Mutating a minibinder against a VOC family protein

The target is a VOC family protein from Cellvibrionales.

Target sequence: MDQKPLQRDIFQSAWVVDDVESASHFWAKNFGVGPFLLFDFGDAFSDILYRGEPGEFIVLLALAQSNRTQIELIQPISHPSVYRDSVSSGKTGFHHVCAWTSDFEADLVSFDSIGCPAALSARSGDTQFAYFDTRDLIGCMFEIVTRNEEVEELFRRVEDASINWDGSDPVRRSN

Starting binder sequence: MELTRSERRSRAARLLVRLWRSRGRDSVLDALEAAKSFTDEEIDALLAIDDEEEINDLIERILEEKAA

All structures and binding changes here come from computer modelling of the interface, and none is measured.

Q: What would you expect if the binder's D26 were mutated to isoleucine, D26I?

A: Expect weaker binding. In the starting design, loop residue D26 rests against the target's G42 and D43, putting two negative charges close together. Isoleucine removes that repulsion, yet the variant cannot be placed reliably on the target, so a wholly nonpolar side chain may suit this spot poorly. The starting design remains the current lead, on which each round builds.

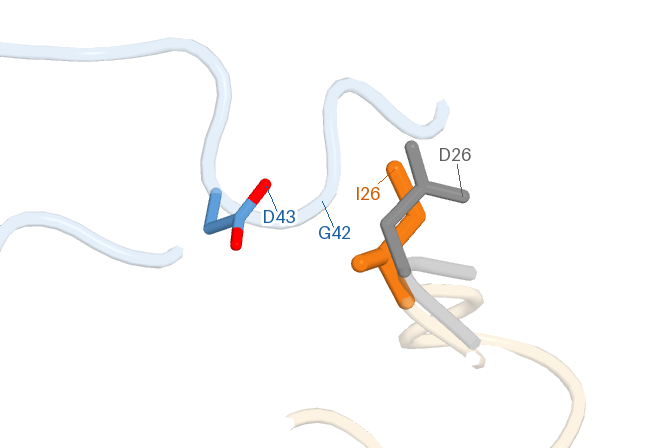
D26I beside target G42 and D43, with the old side chain in gray, the new one in orange and target residues in blue. Throughout, dashed lines are the polar contacts of just the one model drawn; the text follows the consensus of the predictions, so the two can differ.

Q: Can you tell me whether R21N improves or worsens binding?

A: It greatly worsens predicted binding. R21, in the binder's first helix, hydrogen-bonds to the backbone of target G42 and lies against D43 and I58. With asparagine, no dependable complex emerges, perhaps because it lacks both arginine's reach and its positive charge beside an acidic loop.

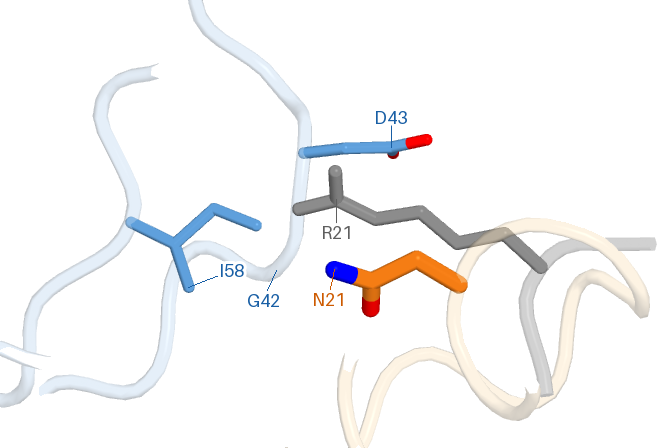
R21N with target G42, D43 and I58.

Q: What's the binding verdict on R21Q?

A: Unfavorable: weaker predicted binding, again with an uncertain placement. The loss is smaller than with asparagine, which suggests that length helps in reaching target G42, D43 and I58, though neither neutral amide replaces arginine.

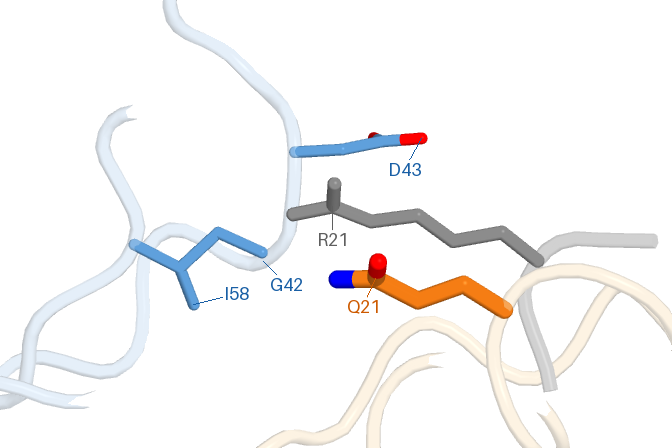
R21Q with target G42, D43 and I58.

Q: Does R14K+L29F strengthen or weaken the complex?

A: It weakens the modelled complex. In the current lead, R14 forms a salt bridge with target E56, while L29, in the second helix, touches target D40, L60 and R173 and makes a backbone hydrogen bond with D40. The variant's contacts are too uncertain to read, and neither mutation can be blamed alone.

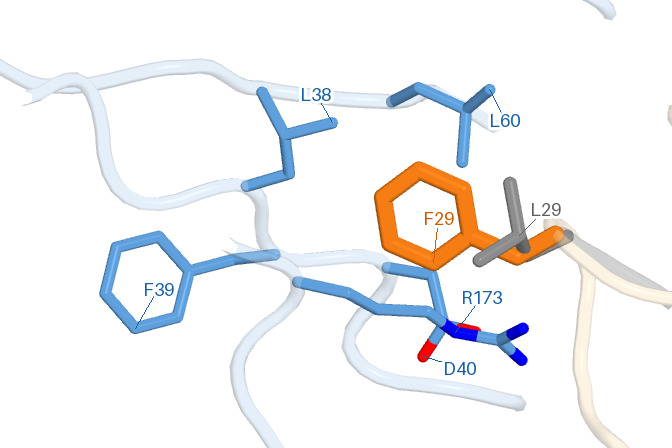
L29F with target L38, F39, D40, L60 and R173.

Q: What would you expect if L29M were applied to the binder?

A: Expect roughly unchanged binding. Methionine, flexible and hydrophobic, keeps leucine's contacts and adds target L38. Elsewhere, binder D30 gains a salt bridge with target R173, while R14 trades its bridge to target E56 for contact with I77 and S78. Gains and losses may cancel, and the current lead keeps leucine.

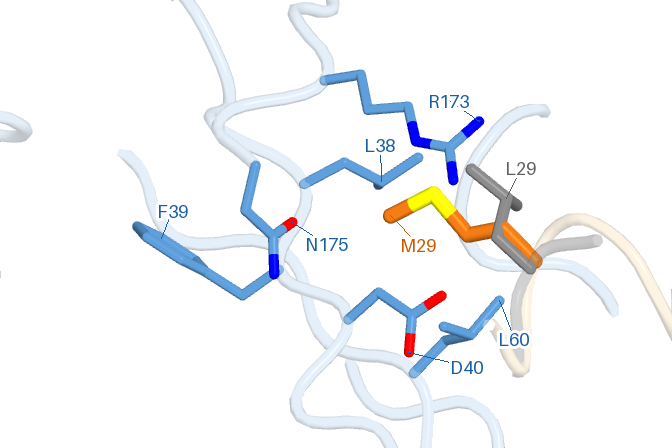
L29M with target L38, F39, D40, L60, R173 and N175.

Q: Can you tell me whether R11P+D30Y improves or worsens binding?

A: It sharply worsens predicted binding. Beforehand, R11 leans on target H79 and D30 only grazes target D40; afterwards, no convincing bound arrangement appears. Proline lacks the backbone NH that a helix needs, making it a plausible culprit, but this round does not separate the mutations.

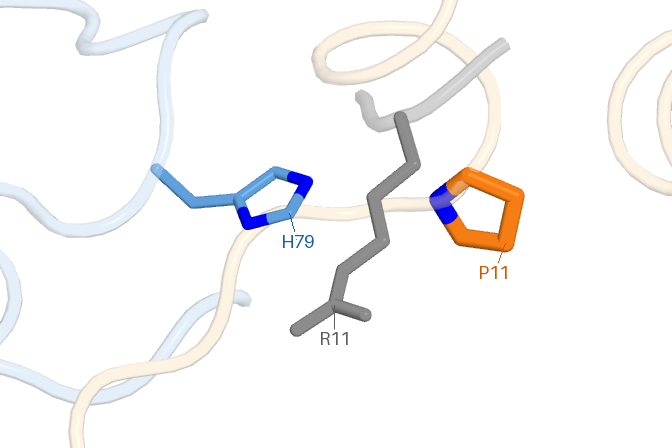
R11P near target H79, with the variant laid onto the earlier design's pose.

Q: What's the binding verdict on V28W?

A: Unfavorable: much weaker predicted binding. Binder V28 makes a backbone hydrogen bond with target D40 and fits against I58 and L60. The tryptophan variant has no trustworthy placement, and its large rings probably cannot fit where the backbone approaches the target so closely.

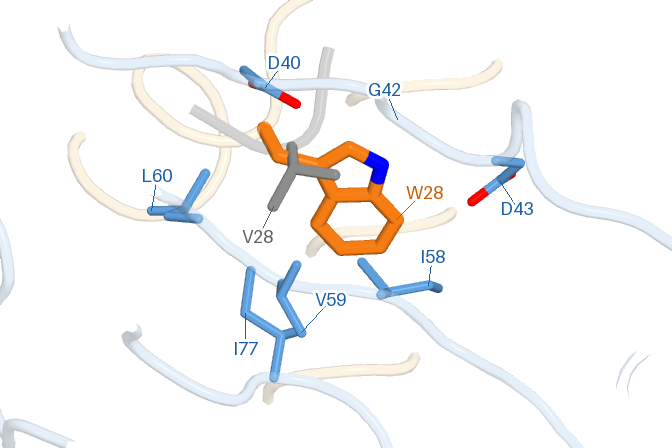
V28W among target residues including D40, I58, L60 and I77.

Q: Does V28I strengthen or weaken the complex?

A: It weakens the predicted complex. Isoleucine keeps valine's branched, hydrophobic character and adds just one carbon, yet the binding geometry becomes uncertain. The space against target I58 and L60 seems tightly limited.

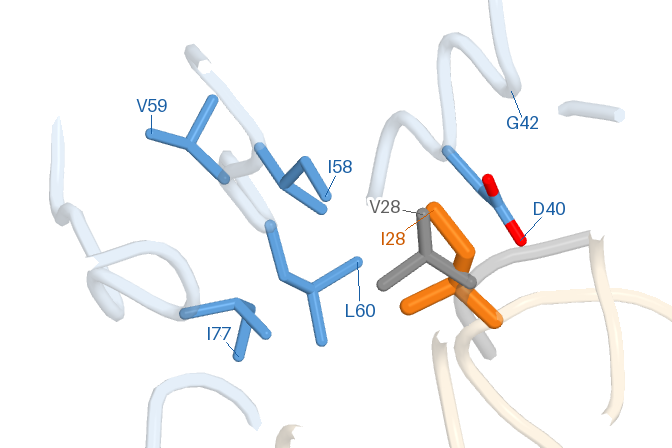
V28I among target residues including D40, I58, L60 and I77.

Q: What would you expect from E7Y?

A: Expect far weaker binding. E7, early in the binder's first helix, touches target S89 and makes a backbone hydrogen bond with it. The tyrosine variant yields no clear complex. Lost charge or added bulk could matter, but these contacts do not settle the cause.

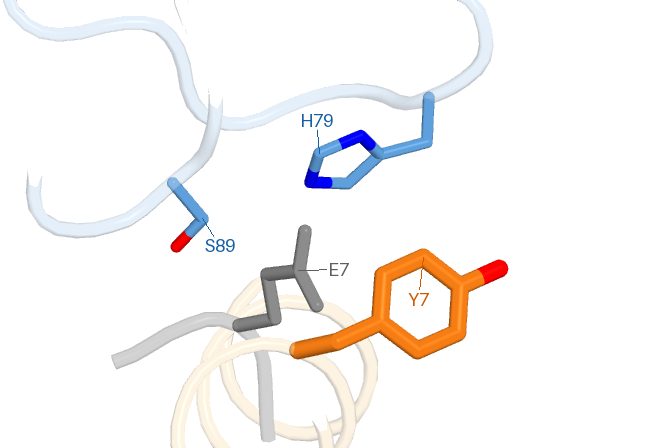
E7Y with target H79 and S89.

Q: Can you tell me whether V17L improves or worsens binding?

A: It improves predicted binding. Both side chains sit against target I58, and the longer leucine may fill that hydrophobic contact better. A helical turn away, binder R21 exchanges its contacts with target G42 and I58 for a salt bridge with D43, while binder T4 replaces S6 in hydrogen-bonding to target S89. V17L joins the current lead.

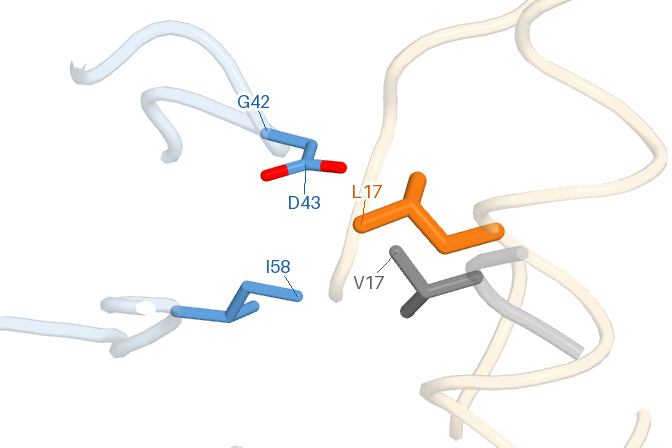
V17L with target G42, D43 and I58.

Q: What's the binding verdict on V28Y?

A: Unfavorable: a large drop in predicted binding. In the current lead, V28 nestles among target D40, G42, L60 and I77. Tyrosine leaves the placement unresolved, and crowding would explain this result along with those for tryptophan and isoleucine.

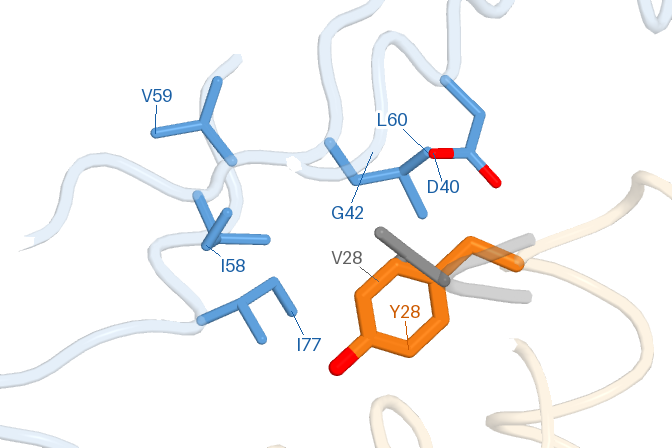
V28Y among target residues including D40, G42, L60 and I77.

Q: Does E7R strengthen or weaken the complex?

A: It greatly weakens the modelled complex. E7 rests on target S89, and the arginine variant cannot be positioned with confidence. Target R84 is nearby, so reversing the charge may turn attraction into repulsion.

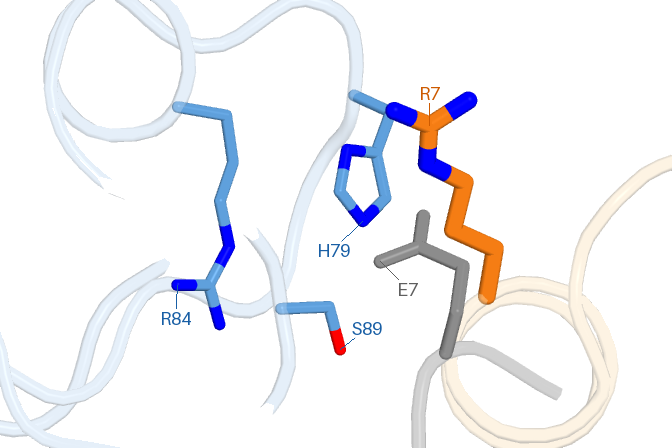
E7R with target H79, R84 and S89.

Q: What would you expect if the binder carried L29Q?

A: Expect much weaker binding. L29 now lies against target L38, D40, L60 and R173, whereas the glutamine variant has no well-defined interface. Since methionine is tolerated, the likely trouble is a polar amide with too little hydrophobic surface to cover the target's leucines.

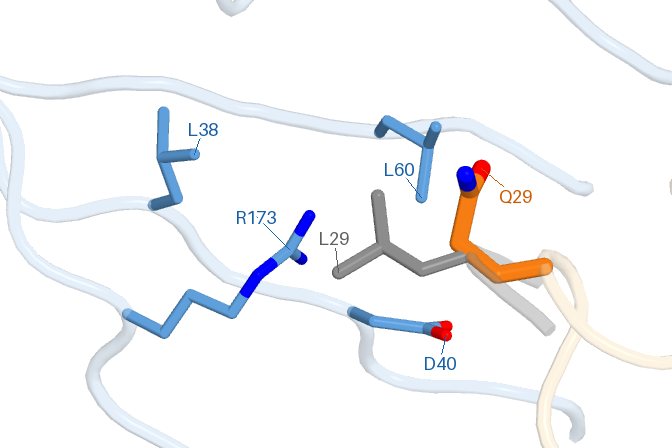
L29Q with target L38, D40, L60 and R173.

Q: Can you tell me whether R14Y improves or worsens binding?

A: It improves computed binding. Arginine's salt bridge with target E56 gives way to a tyrosine hydrogen bond, and the new side chain settles against E56, I58, I77 and S78. Keeping a polar link while covering hydrophobic surface plausibly outweighs the lost charge pair. Among other shifts, binder S10 gains a hydrogen bond to target Q75, and S6 loses one to target D18. R14Y is carried forward.

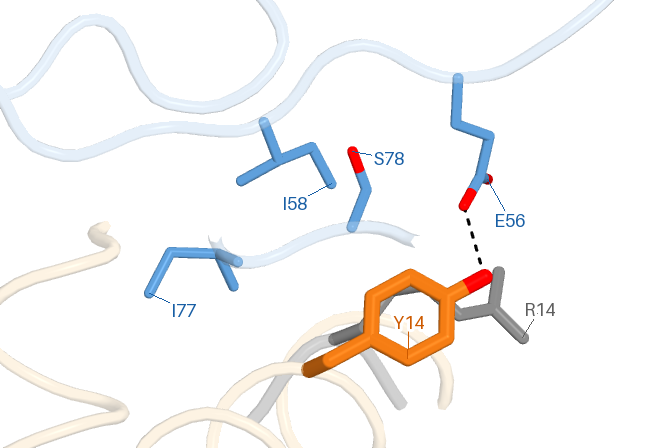
R14Y with target E56, I58, I77 and S78.

Q: What's the binding verdict on D26T?

A: Favorable: stronger predicted binding. Aspartate touches target G42 and sits near the like charge of D43; threonine lies against D43 without that repulsion. Isoleucine also removes the charge but fares worse than aspartate, so threonine's smaller size or hydroxyl may matter, although the two are tried in different leads. D26T is kept.

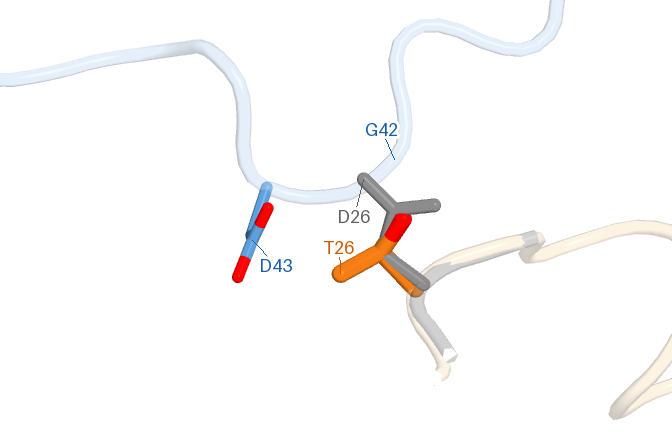
D26T with target G42 and D43.

Q: Does L19Y+L29Y strengthen or weaken the complex?

A: It strengthens the predicted complex. Y29 retains leucine's contacts with target L38, D40, L60 and R173 and adds hydrogen bonds to N175 and the backbone of L38. Binder position 19 makes no lasting target contact before or after. The contacts point toward Y29, but neither mutation is tested alone, so the gain belongs to the pair. Both enter the current lead.

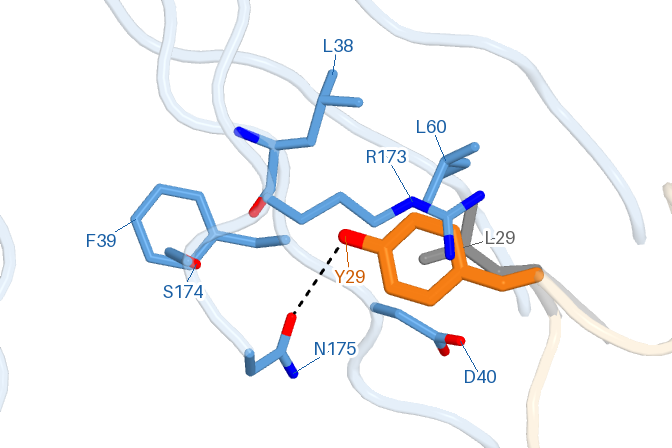
L29Y among target residues including L38, D40, L60, R173 and N175.

Q: What would you expect if T4I were applied to the binder?

A: Expect far weaker binding. T4, in the binder's opening loop, hydrogen-bonds to target D18 and touches G90. Isoleucine keeps the G90 contact but has no hydroxyl to offer D18. Binder S6 and E7 also lose their packing against D18, and M1 leaves target S89, suggesting that threonine's bond steadies this whole end. T4 stays.

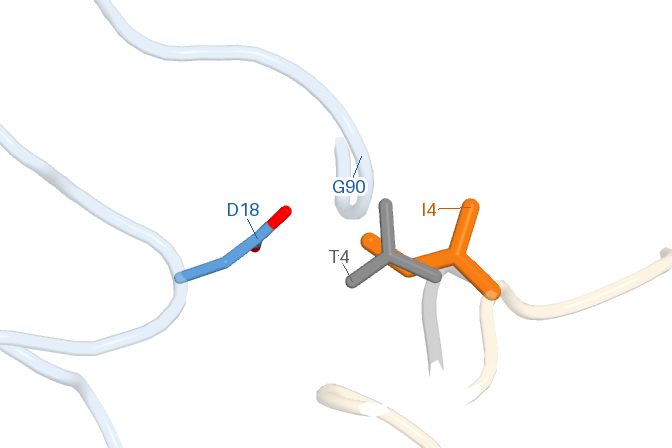
T4I with target D18 and G90.

Q: Can you tell me whether E7D improves or worsens binding?

A: It worsens predicted binding. In the current lead, E7 forms a salt bridge with target R84, touches D18 and S89, and hydrogen-bonds to the backbone of G90. Aspartate keeps the bridge and bonds to S89, but loses the G90 bond and puts its charge near D18. Since tyrosine and arginine cost more in their rounds, both negative charge and glutamate's length appear useful. E7 stays.

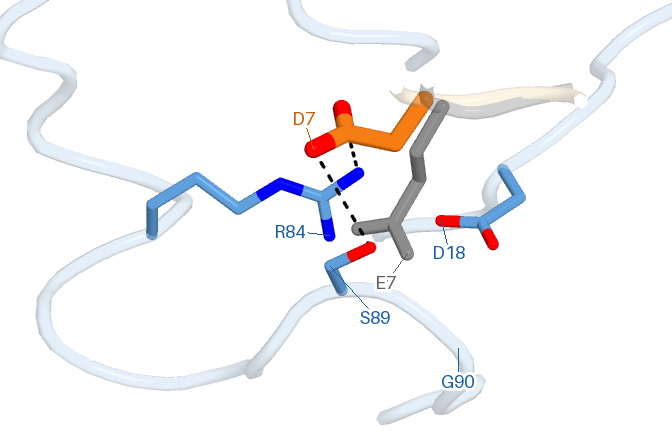
E7D with target D18, R84, S89 and G90.

The best design overall carries R14Y+V17L+L19Y+D26T+L29Y. It is predicted to bind far better than the starting design, and its interface is modelled with confidence.

Final binder sequence: MELTRSERRSRAAYLLLRYWRSRGRTSVYDALEAAKSFTDEEIDALLAIDDEEEINDLIERILEEKAA

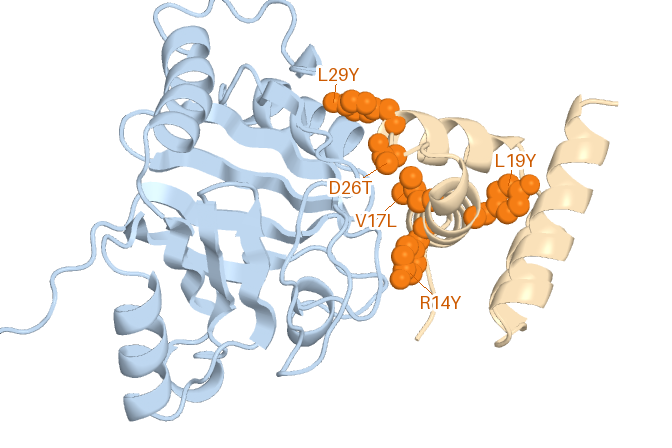
The whole final complex, with the target in pale blue, the binder in pale orange and side chains that differ from the start as orange spheres.

Against this target, the predictions favor closely fitted hydrophobic contacts edged with hydrogen bonds. On the binder's first helix, they prefer tyrosine at 14, covering target I58 and I77 while bonding to E56, and leucine over valine at 17. On the second helix, they favor a small valine at 28 and ample hydrophobic surface at 29, with both backbones bonded to target D40. Leucine and methionine serve about equally at 29, while tyrosine, favored together with L19Y, also reaches target N175.

Around that core, the predictions favor specific polar residues: threonine at binder position 4 for target D18, glutamate at 7 for target R84 and G90, and a small, neutral threonine at 26 beside target D43. They also favor a long, positive arginine at 21, which pairs with target E56 in the final model. They argue against enlarging 28, putting amides at 21 or glutamine at 29, using isoleucine at 4 or 26, and shortening E7 or removing its negative charge. Proline in the first helix is probably also best avoided, though it is tried only alongside another mutation.